User: The target is a DUF2917 domain-containing protein from Verrucomicrobiaceae.

Target sequence: MQIFLNRRAVASLDLTGGDRLRLTTADGAAWVTIEGSPDDSILTSSSSLEFAGPGRLVIEALESDMIVQAGSLQKRIHEPLLLVTH

Starting nanobody, numbered sequentially along the chain: EVQLVESGGGLVQPGGSLRLSCAASGVTYRITAMGWFRQAPGKGREFVATHNRLNGEYRTNYADSVKGRFTISRDNAGNSVYLQMNSLRAEDTAVYYCLFVTKDPIDSSKSAYYWGQGTQVTVSS

Backbone model:
């Protein structure tokens, strides 16, 4: 699944129990946070981030437009809700 | 209020070295990630190096163009991040920005990120 983010745009995904999600990008950088985790991460072209549900995952493009690839391991993923934060 | 101040930029010849520093003040939450980004004139801001904690593990990542030449590090208190830049090339010329990500360890909805104001690095003969 591809998520298209303009600079500073936000998307969210609601993960259920048993969901696993892998995020990658070819270019740009994003701030990634998930509900219930003490840790946030920065997604870059040099990293692959994996997340497990349950919880709401939020992705914000930092300083450039970008495409985030979101792959699941045979779990249902709700269509992302695009939100802009300021 | 959180403020980030970069320092250590300047003019250097190709093959030279510089060490950038970024000091954070006013930080009240846990710093969960740090990074260095750069922006050349007329270009977008690009990733250089990051230091993340994810799933209890620290990971350091570098852009392919700087691997083997640049090293990100932090002090023990975690309020400063550094970028050691060796074997500098003309294409490394840019304004360098540090990035800090904070998160309240109790209320995970209280997350924020902060950019520094930038420090100029110029590599020219």
């Amino acid at each position: 699944m591809q998520i298209f983010l303009n600079r500073r745009a936000v998307a969210s995904l609601d993960l259920t129990g048993g969901d696993r999600l892998r995020l990658t990008t070819a270019d740009g950088a994003a701030w990634v946070t998930i509900e219930g985790s003490p840790d946030d991460s920065i997604l870059t072209s040099s990293s692959s981030l994996e997340f497990a549900g349950p919880g709401r995952l939020v992705i914000e493009a930092l300083e450039s437009d970008m495409i985030v690839q979101a792959g699941s391991l045979q779990k249902r993923i709700h269509e992302p809700l695009l939100l802009v934060t300021h | 209020e959180v403020q980030l101040v970069e320092s250590g930029g300047g003019l250097v010849q190709p093959g030279g070295s510089l060490r950038l520093s970024c000091a954070a003040s006013g930080v009240t939450y846990r710093i969960t990630a740090m990074g260095w980004f750069r922006q050349a004139p007329g270009k977008g801001r690009e990733f250089v190096a990051t230091h993340n904690r994810l799933n209890g593990e620290y990971r350091t990542n570098y852009a392919d163009s700087v691997k083997g030449r640049f090293t990100i590090s932090r002090d023990n208190a975690g309020n400063s991040v550094y970028l050691q830049m060796n074997s500098l090339r003309a294409e490394d010329t840019a304004v360098y920005y540090c990035l800090f990500v904070t998160k309240d360890p109790i209320d995970s909805s209280k997350s924020a990120y902060y950019w520094g104001q930038g420090t100029q690095v110029t590599v020219s003969s």

Advisor: All structures and outcomes here are computed, and only experiments could confirm them.

User: The first step is N52W in the binder's CDR2. The asparagine lies against target S41 and I42 and hydrogen-bonds to the I42 backbone. How does tryptophan fare?

Advisor: It makes a much poorer predicted binder, with no reliable placement on the target. The bulky ring probably cannot fit against this strand as the small amide does. The starting design remains the current lead.

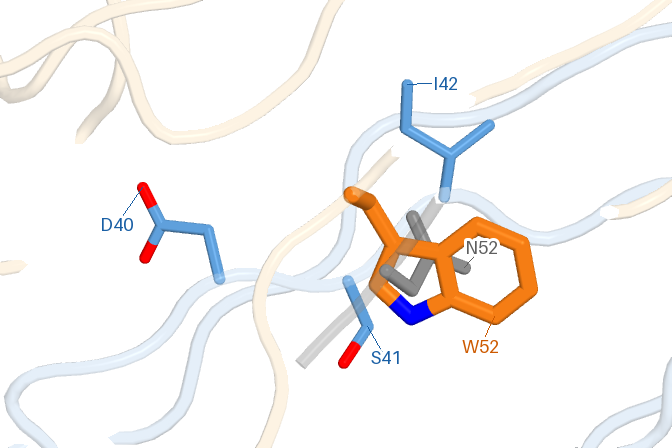
Binder swap N52W beside target D40, S41 and I42, with the old side chain gray, the new one orange and target residues blue. Throughout, dashed lines are the polar contacts of just the one model drawn; the discussion ignores those that don't recur across predictions.

User: Binder Y113, in CDR3, touches target W31, E60 and L62 and hydrogen-bonds to E60. What about Y113K?

Advisor: The variant is a poorer predicted binder and is dropped. Lysine still touches target W31 and L62 and forms a salt bridge with E60, but binder N52 loses its hold on target I42, and binder K103 its hydrogen bond to target T33. A flexible chain may support the interface less well than a ring.

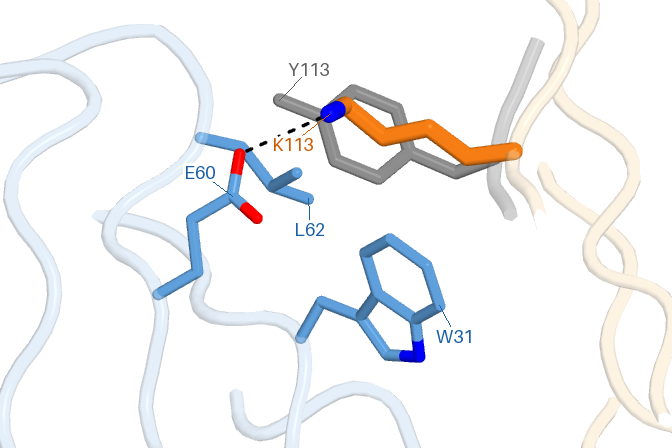
Binder swap Y113K with target W31, E60 and L62.

User: Binder N55, in CDR2, only grazes target D39 and E50. What does N55R do?

Advisor: The result is a far poorer predicted binder, so the current lead stands. Arginine might seem suited to two acidic neighbors, but no dependable complex emerges, leaving no contacts to explain the result.

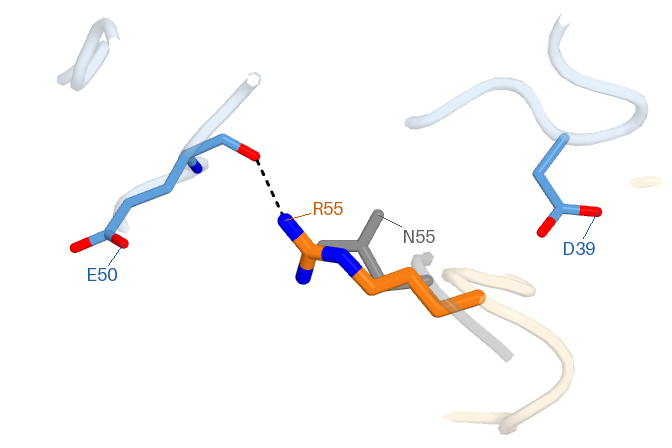
Binder swap N55R near target D39 and E50.

User: And Y113I, replacing the tyrosine that meets target W31, E60 and L62?

Advisor: That is a much poorer predicted binder and is set aside. Its position on the target is uncertain. Isoleucine cannot hydrogen-bond to target E60, and its short, branched shape is probably a weak substitute for the ring.

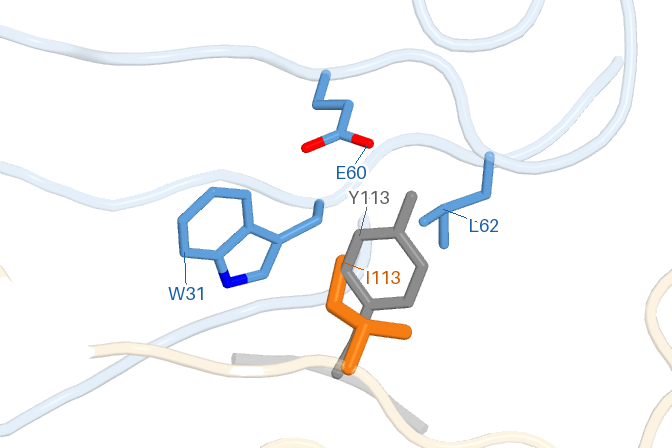
Binder swap Y113I with target W31, E60 and L62.

User: Next is N52M/A112Y. Binder N52 bonds to the backbone of target I42, while A112, in CDR3, just brushes target W31. What happens?

Advisor: Together they give a far poorer predicted binder with no trustworthy pose, and neither is kept. Losing the asparagine's hydrogen bond could be responsible, as could crowding by the new tyrosine; this step cannot separate them.

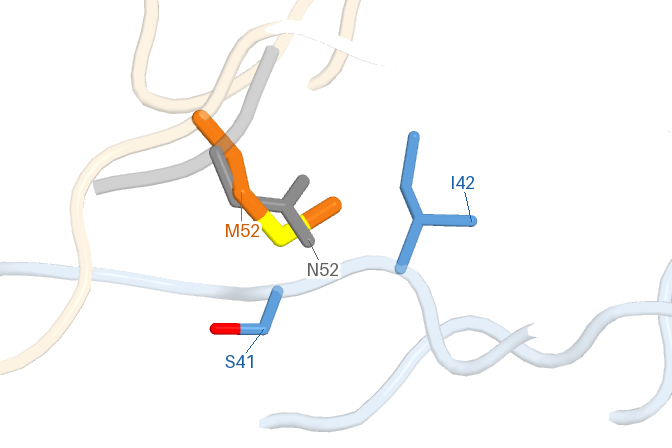
Binder swap N52M, laid onto the earlier design's pose, beside target S41 and I42.

User: Binder R53, in CDR2, rests against target D39 and forms a salt bridge with it. How does R53Q compare?

Advisor: It is a much poorer predicted binder, so arginine stays. No convincing arrangement is found. Glutamine is shorter and neutral, so lost reach or lost charge beside this acidic loop may be the cause.

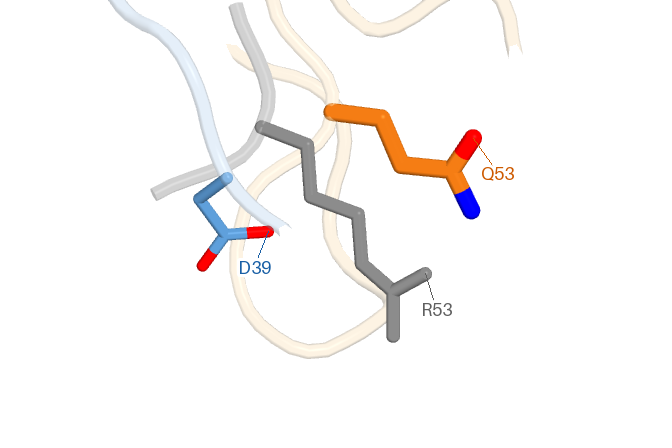
Binder swap R53Q beside target D39.

User: Binder A33, in CDR1, touches target I42. What comes of A33S?

Advisor: This is a better predicted binder and becomes the current lead. Serine keeps the contact and adds a hydrogen bond to the backbone of target D40. Hydrogen bonds also appear between the binder's R53 backbone and target S41, and between binder N61 and the target's S46 backbone. The hydroxyl seems to supply a polar partner while adding little bulk.

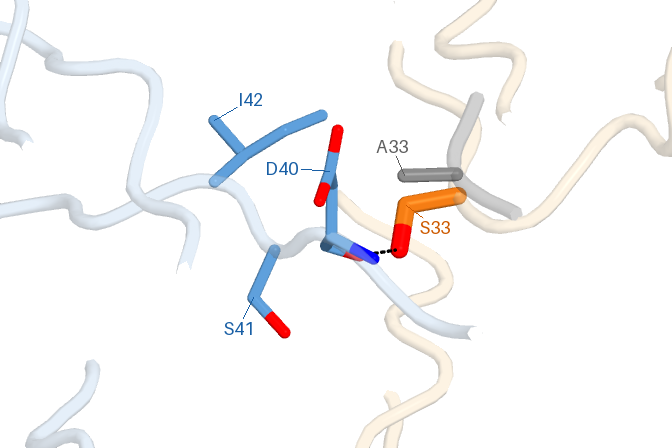
Binder swap A33S with target D40, S41 and I42.

User: On that design, N52F replaces the asparagine lying along target S41 and I42. What is the outcome?

Advisor: A poorer predicted binder, which is not carried forward. Phenylalanine touches both residues and reaches target L49, but cannot bond to the I42 backbone. Binder R53, N55 and N61 lose hydrogen bonds too, although T32 gains one to target D40. Extra nonpolar contact apparently does not repay those losses.

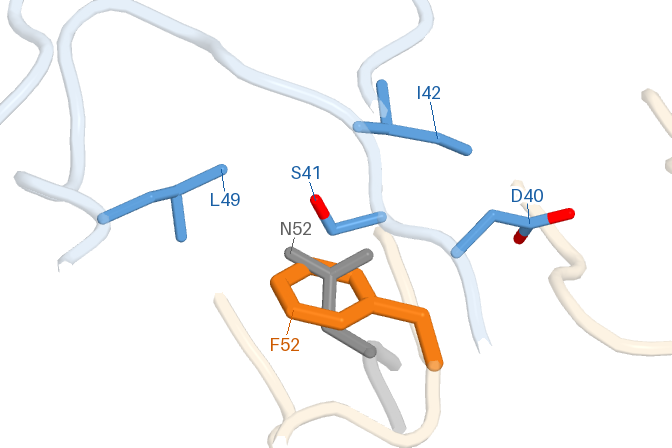
Binder swap N52F with target D40, S41, I42 and L49.

User: What if Y113Q replaces the ring that sits against target W31 and L62 and bonds to E60?

Advisor: Glutamine yields a much poorer predicted binder, and tyrosine stays. The hydrogen bond to target E60 survives, but the packing disappears, and binder N61 lets go of target S46 and S47. This position probably needs both packing and a polar tip, which would explain why lysine costs less than isoleucine or glutamine.

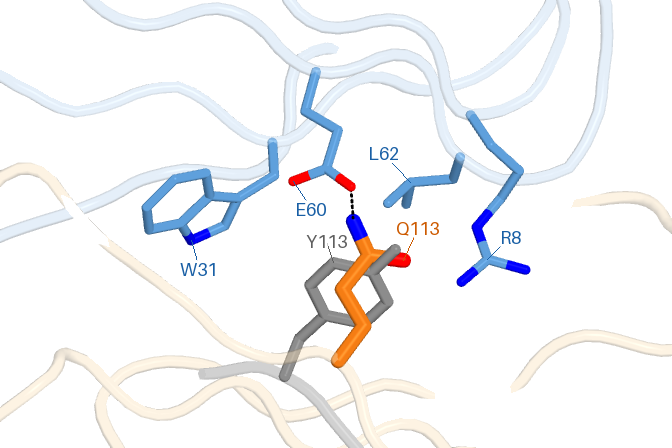
Binder swap Y113Q with target R8, W31, E60 and L62.

User: Now N55Y/S108Y. In the current lead, the backbone of binder N55 bonds to target D39, and S108, in CDR3, hardly reaches target G36 and S37. How does the pair do?

Advisor: The pair makes a better predicted binder, and both swaps enter the current lead. Binder Y55 keeps the backbone bond, lies against target F51 and hydrogen-bonds to the A52 backbone. Binder Y108 covers the target's G36, S37 and P38 loop. Both rings plausibly help by widening the interface, but neither can be credited alone.

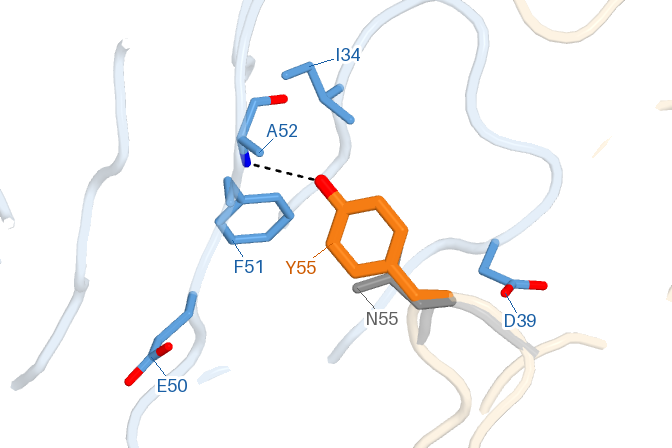
Binder swap N55Y with target I34, D39, E50, F51 and A52.

User: What about N52S, shortening the side chain that touches target S41 and bonds to the I42 backbone?

Advisor: It is a poorer predicted binder and is discarded. Serine hydrogen-bonds to target S41 but loses I42, while binder T32, S33 and R53 rearrange their bonds around target D40. It is probably too short to hold the strand as asparagine does.

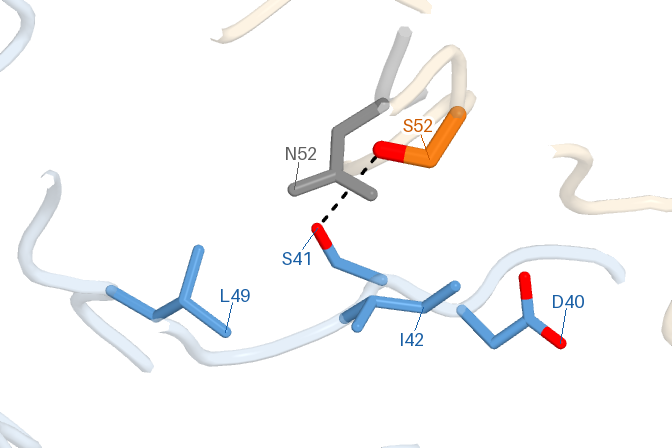
Binder swap N52S with target D40, S41, I42 and L49.

User: Binder T50, in CDR2, also leans on target I42. What does T50G give?

Advisor: A far poorer predicted binder, without a reliable pose, so threonine remains. Removing the side chain likely leaves a gap beside target I42 and may loosen the binder's own backbone.

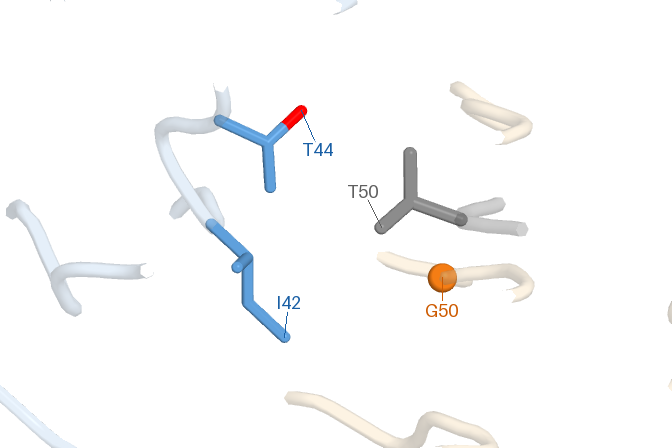
Binder swap T50G near target I42 and T44.

User: Binder Y58, in CDR2, has no consistent contact with the target. How does Y58E turn out?

Advisor: The swap produces a better predicted binder, now the current lead. Glutamate makes no lasting contact either, and the salt bridge between binder R53 and target D39 is lost. The contacts do not explain the gain, though it suggests that this bridge is dispensable here.

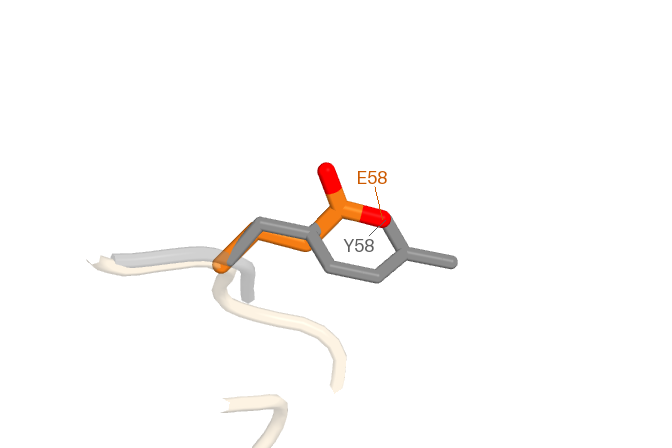
Binder swap Y58E, with no target residue close enough to draw.

User: Next comes T32N/V101A. Binder T32, in CDR1, touches target D39 and bonds to the D40 backbone; binder V101, in CDR3, sits against target W31, D40 and I42. What follows?

Advisor: This combination is a poorer predicted binder, and neither swap is kept. Binder N32 hydrogen-bonds to target D40, while binder A101 reaches only target W31. Binder R30 also loses its bonds to target P38 and D39. Reduced packing and a disturbed loop contact are both plausible causes, and the swaps' effects cannot be separated.

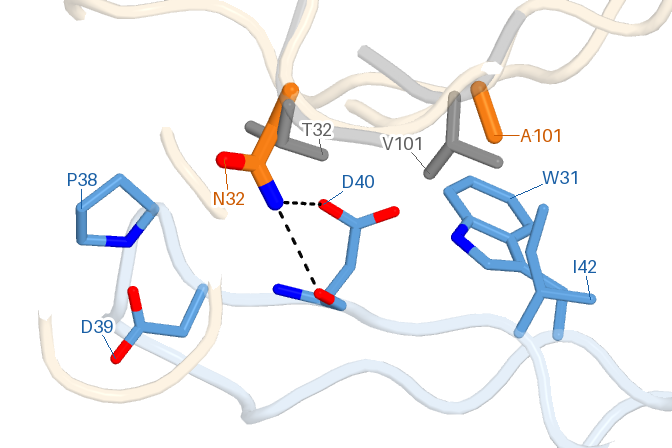
Binder swaps T32N/V101A with target W31, P38, D39, D40 and I42.

User: With E58 in the binder, N52 still touches target S41 and bonds to the I42 backbone. How does N52S fare here?

Advisor: Here it is a much poorer predicted binder, leaving the current lead unchanged. Serine again holds only target S41. Binder T32 and S33 trade their bonds to the target's D40 backbone for bonds to its side chain, apparently an inadequate replacement.

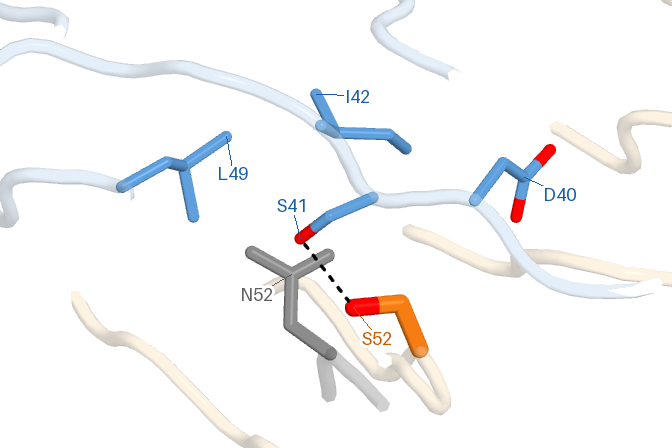
Binder swap N52S beside target D40, S41, I42 and L49.

User: Consider T32I/Y108H. Binder T32 touches target D39 and bonds to the D40 backbone, and binder Y108 covers target G36, S37 and P38. What is predicted?

Advisor: The variant is a far poorer predicted binder and is dropped. Isoleucine touches target D39 and D40 without the hydrogen bond. Histidine bonds to the target's G36 backbone and still meets S37 and P38. Binder R30 again loses its bonds to target P38 and D39. Both steps that change binder T32 share that loss, hinting that threonine helps position R30, but neither isolates it.

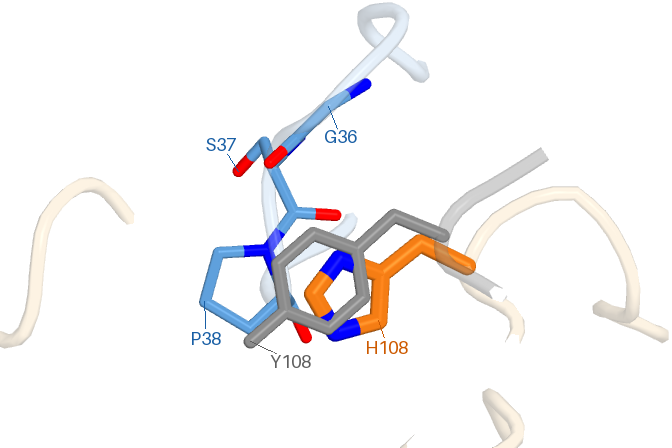
Binder swap Y108H with target G36, S37 and P38.

User: Binder S111, in CDR3, touches target W31 and hydrogen-bonds to D40. What about S111M?

Advisor: Methionine makes a much poorer predicted binder, so serine stays. It lies against target W31 and E60 but gives up the bond to D40, and binder T32, S33 and N52 shift their bonding around that aspartate. The small hydroxyl probably helps organize this polar cluster.

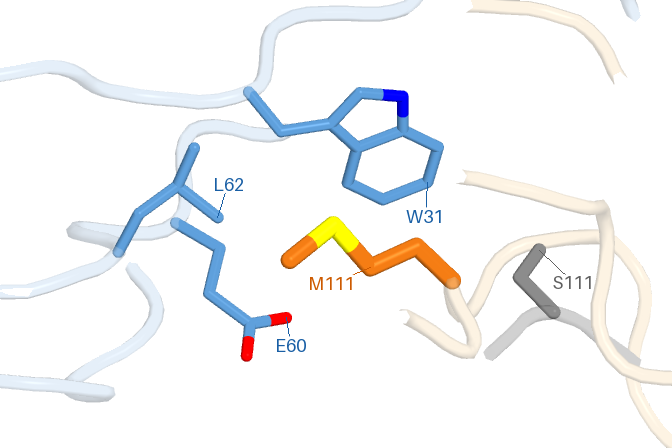
Binder swap S111M, with the old binder laid onto the new pose, near target W31, E60 and L62.

User: And V101L, where the binder's valine meets target W31, D40 and I42?

Advisor: This one is a better predicted binder and takes over as the current lead. Leucine keeps those contacts and adds target S41, while binder K103 gains a hydrogen bond to the target's D39 backbone. The longer nonpolar side chain likely fills the space more completely.

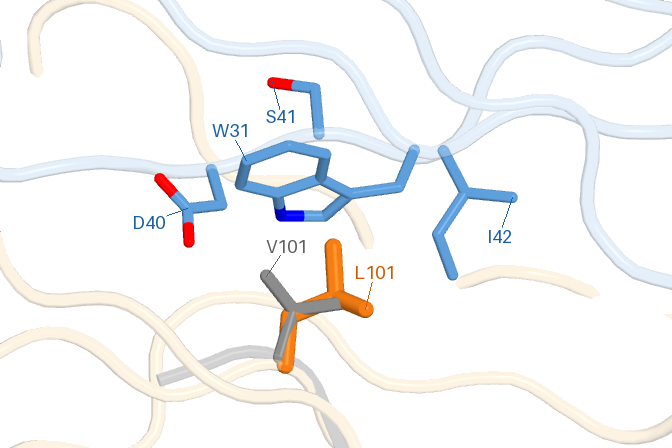
Binder swap V101L with target W31, D40, S41 and I42.

User: With binder L101 in place, what does N52S do to the design, given the asparagine's same contacts with target S41 and I42?

Advisor: It gives a much poorer predicted binder and is not kept. Serine bonds to target S41 and loses I42, and binder T32 and R53 no longer rest on target D39. The larger leucine nearby does not seem to compensate for the missing backbone bond.

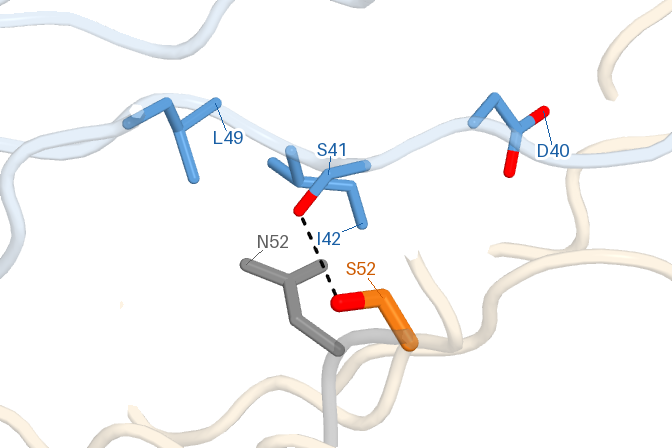
Binder swap N52S near target D40, S41, I42 and L49.

User: Which design comes out best overall?

Advisor: The one carrying A33S/N55Y/Y58E/V101L/S108Y, a far better predicted binder than the start, with a confidently modelled interface.

Its sequence: EVQLVESGGGLVQPGGSLRLSCAASGVTYRITSMGWFRQAPGKGREFVATHNRLYGEERTNYADSVKGRFTISRDNAGNSVYLQMNSLRAEDTAVYYCLFLTKDPIDYSKSAYYWGQGTQVTVSS

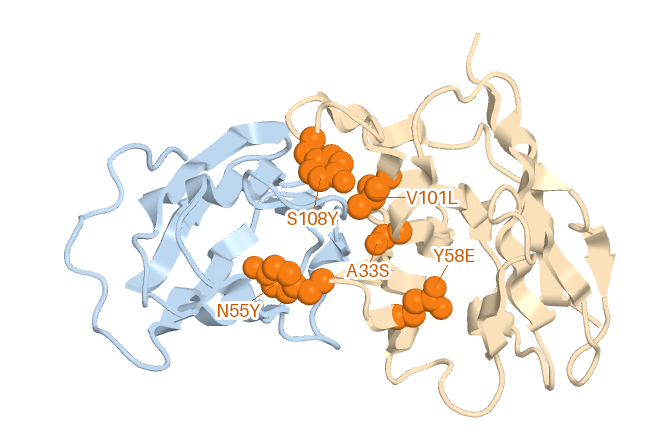
The whole final complex, with the target pale blue, the binder pale orange and the side chains that differ from the start as orange spheres.

User: What does this target want from a binder?

Advisor: The predictions favor a close fit along target G36 to I42, where an acidic loop runs into a strand with backbone groups available for hydrogen bonds. Small polar binder residues suit it: T32 and S33 at the target's D40 backbone, S111 at that aspartate's side chain, and N52 at the target's I42 backbone. Binder R30 and K103 pair with the charges of target D39 and D40, with binder R53 alongside.

Around that polar center, the predictions favor snug packing. Binder T50, L99 and L101 surround target I42, and binder Y113 offers both a ring for target W31 and L62 and a hydroxyl for E60. Tyrosines at binder positions 55 and 108 are favored as a pair, and E58 for reasons the contacts do not reveal. Binder framework residues, including F47, N61 and W115, meet the target's loops around S46 and E63, though no swap tests them.

The predictions disfavor making binder N52 bulkier or shorter, stripping the side chain from T50, replacing the Y113 ring, or placing glutamine at 53, arginine at 55 or methionine at 111. Added bulk is expected to help most where it extends packing and leaves the existing hydrogen bonds intact.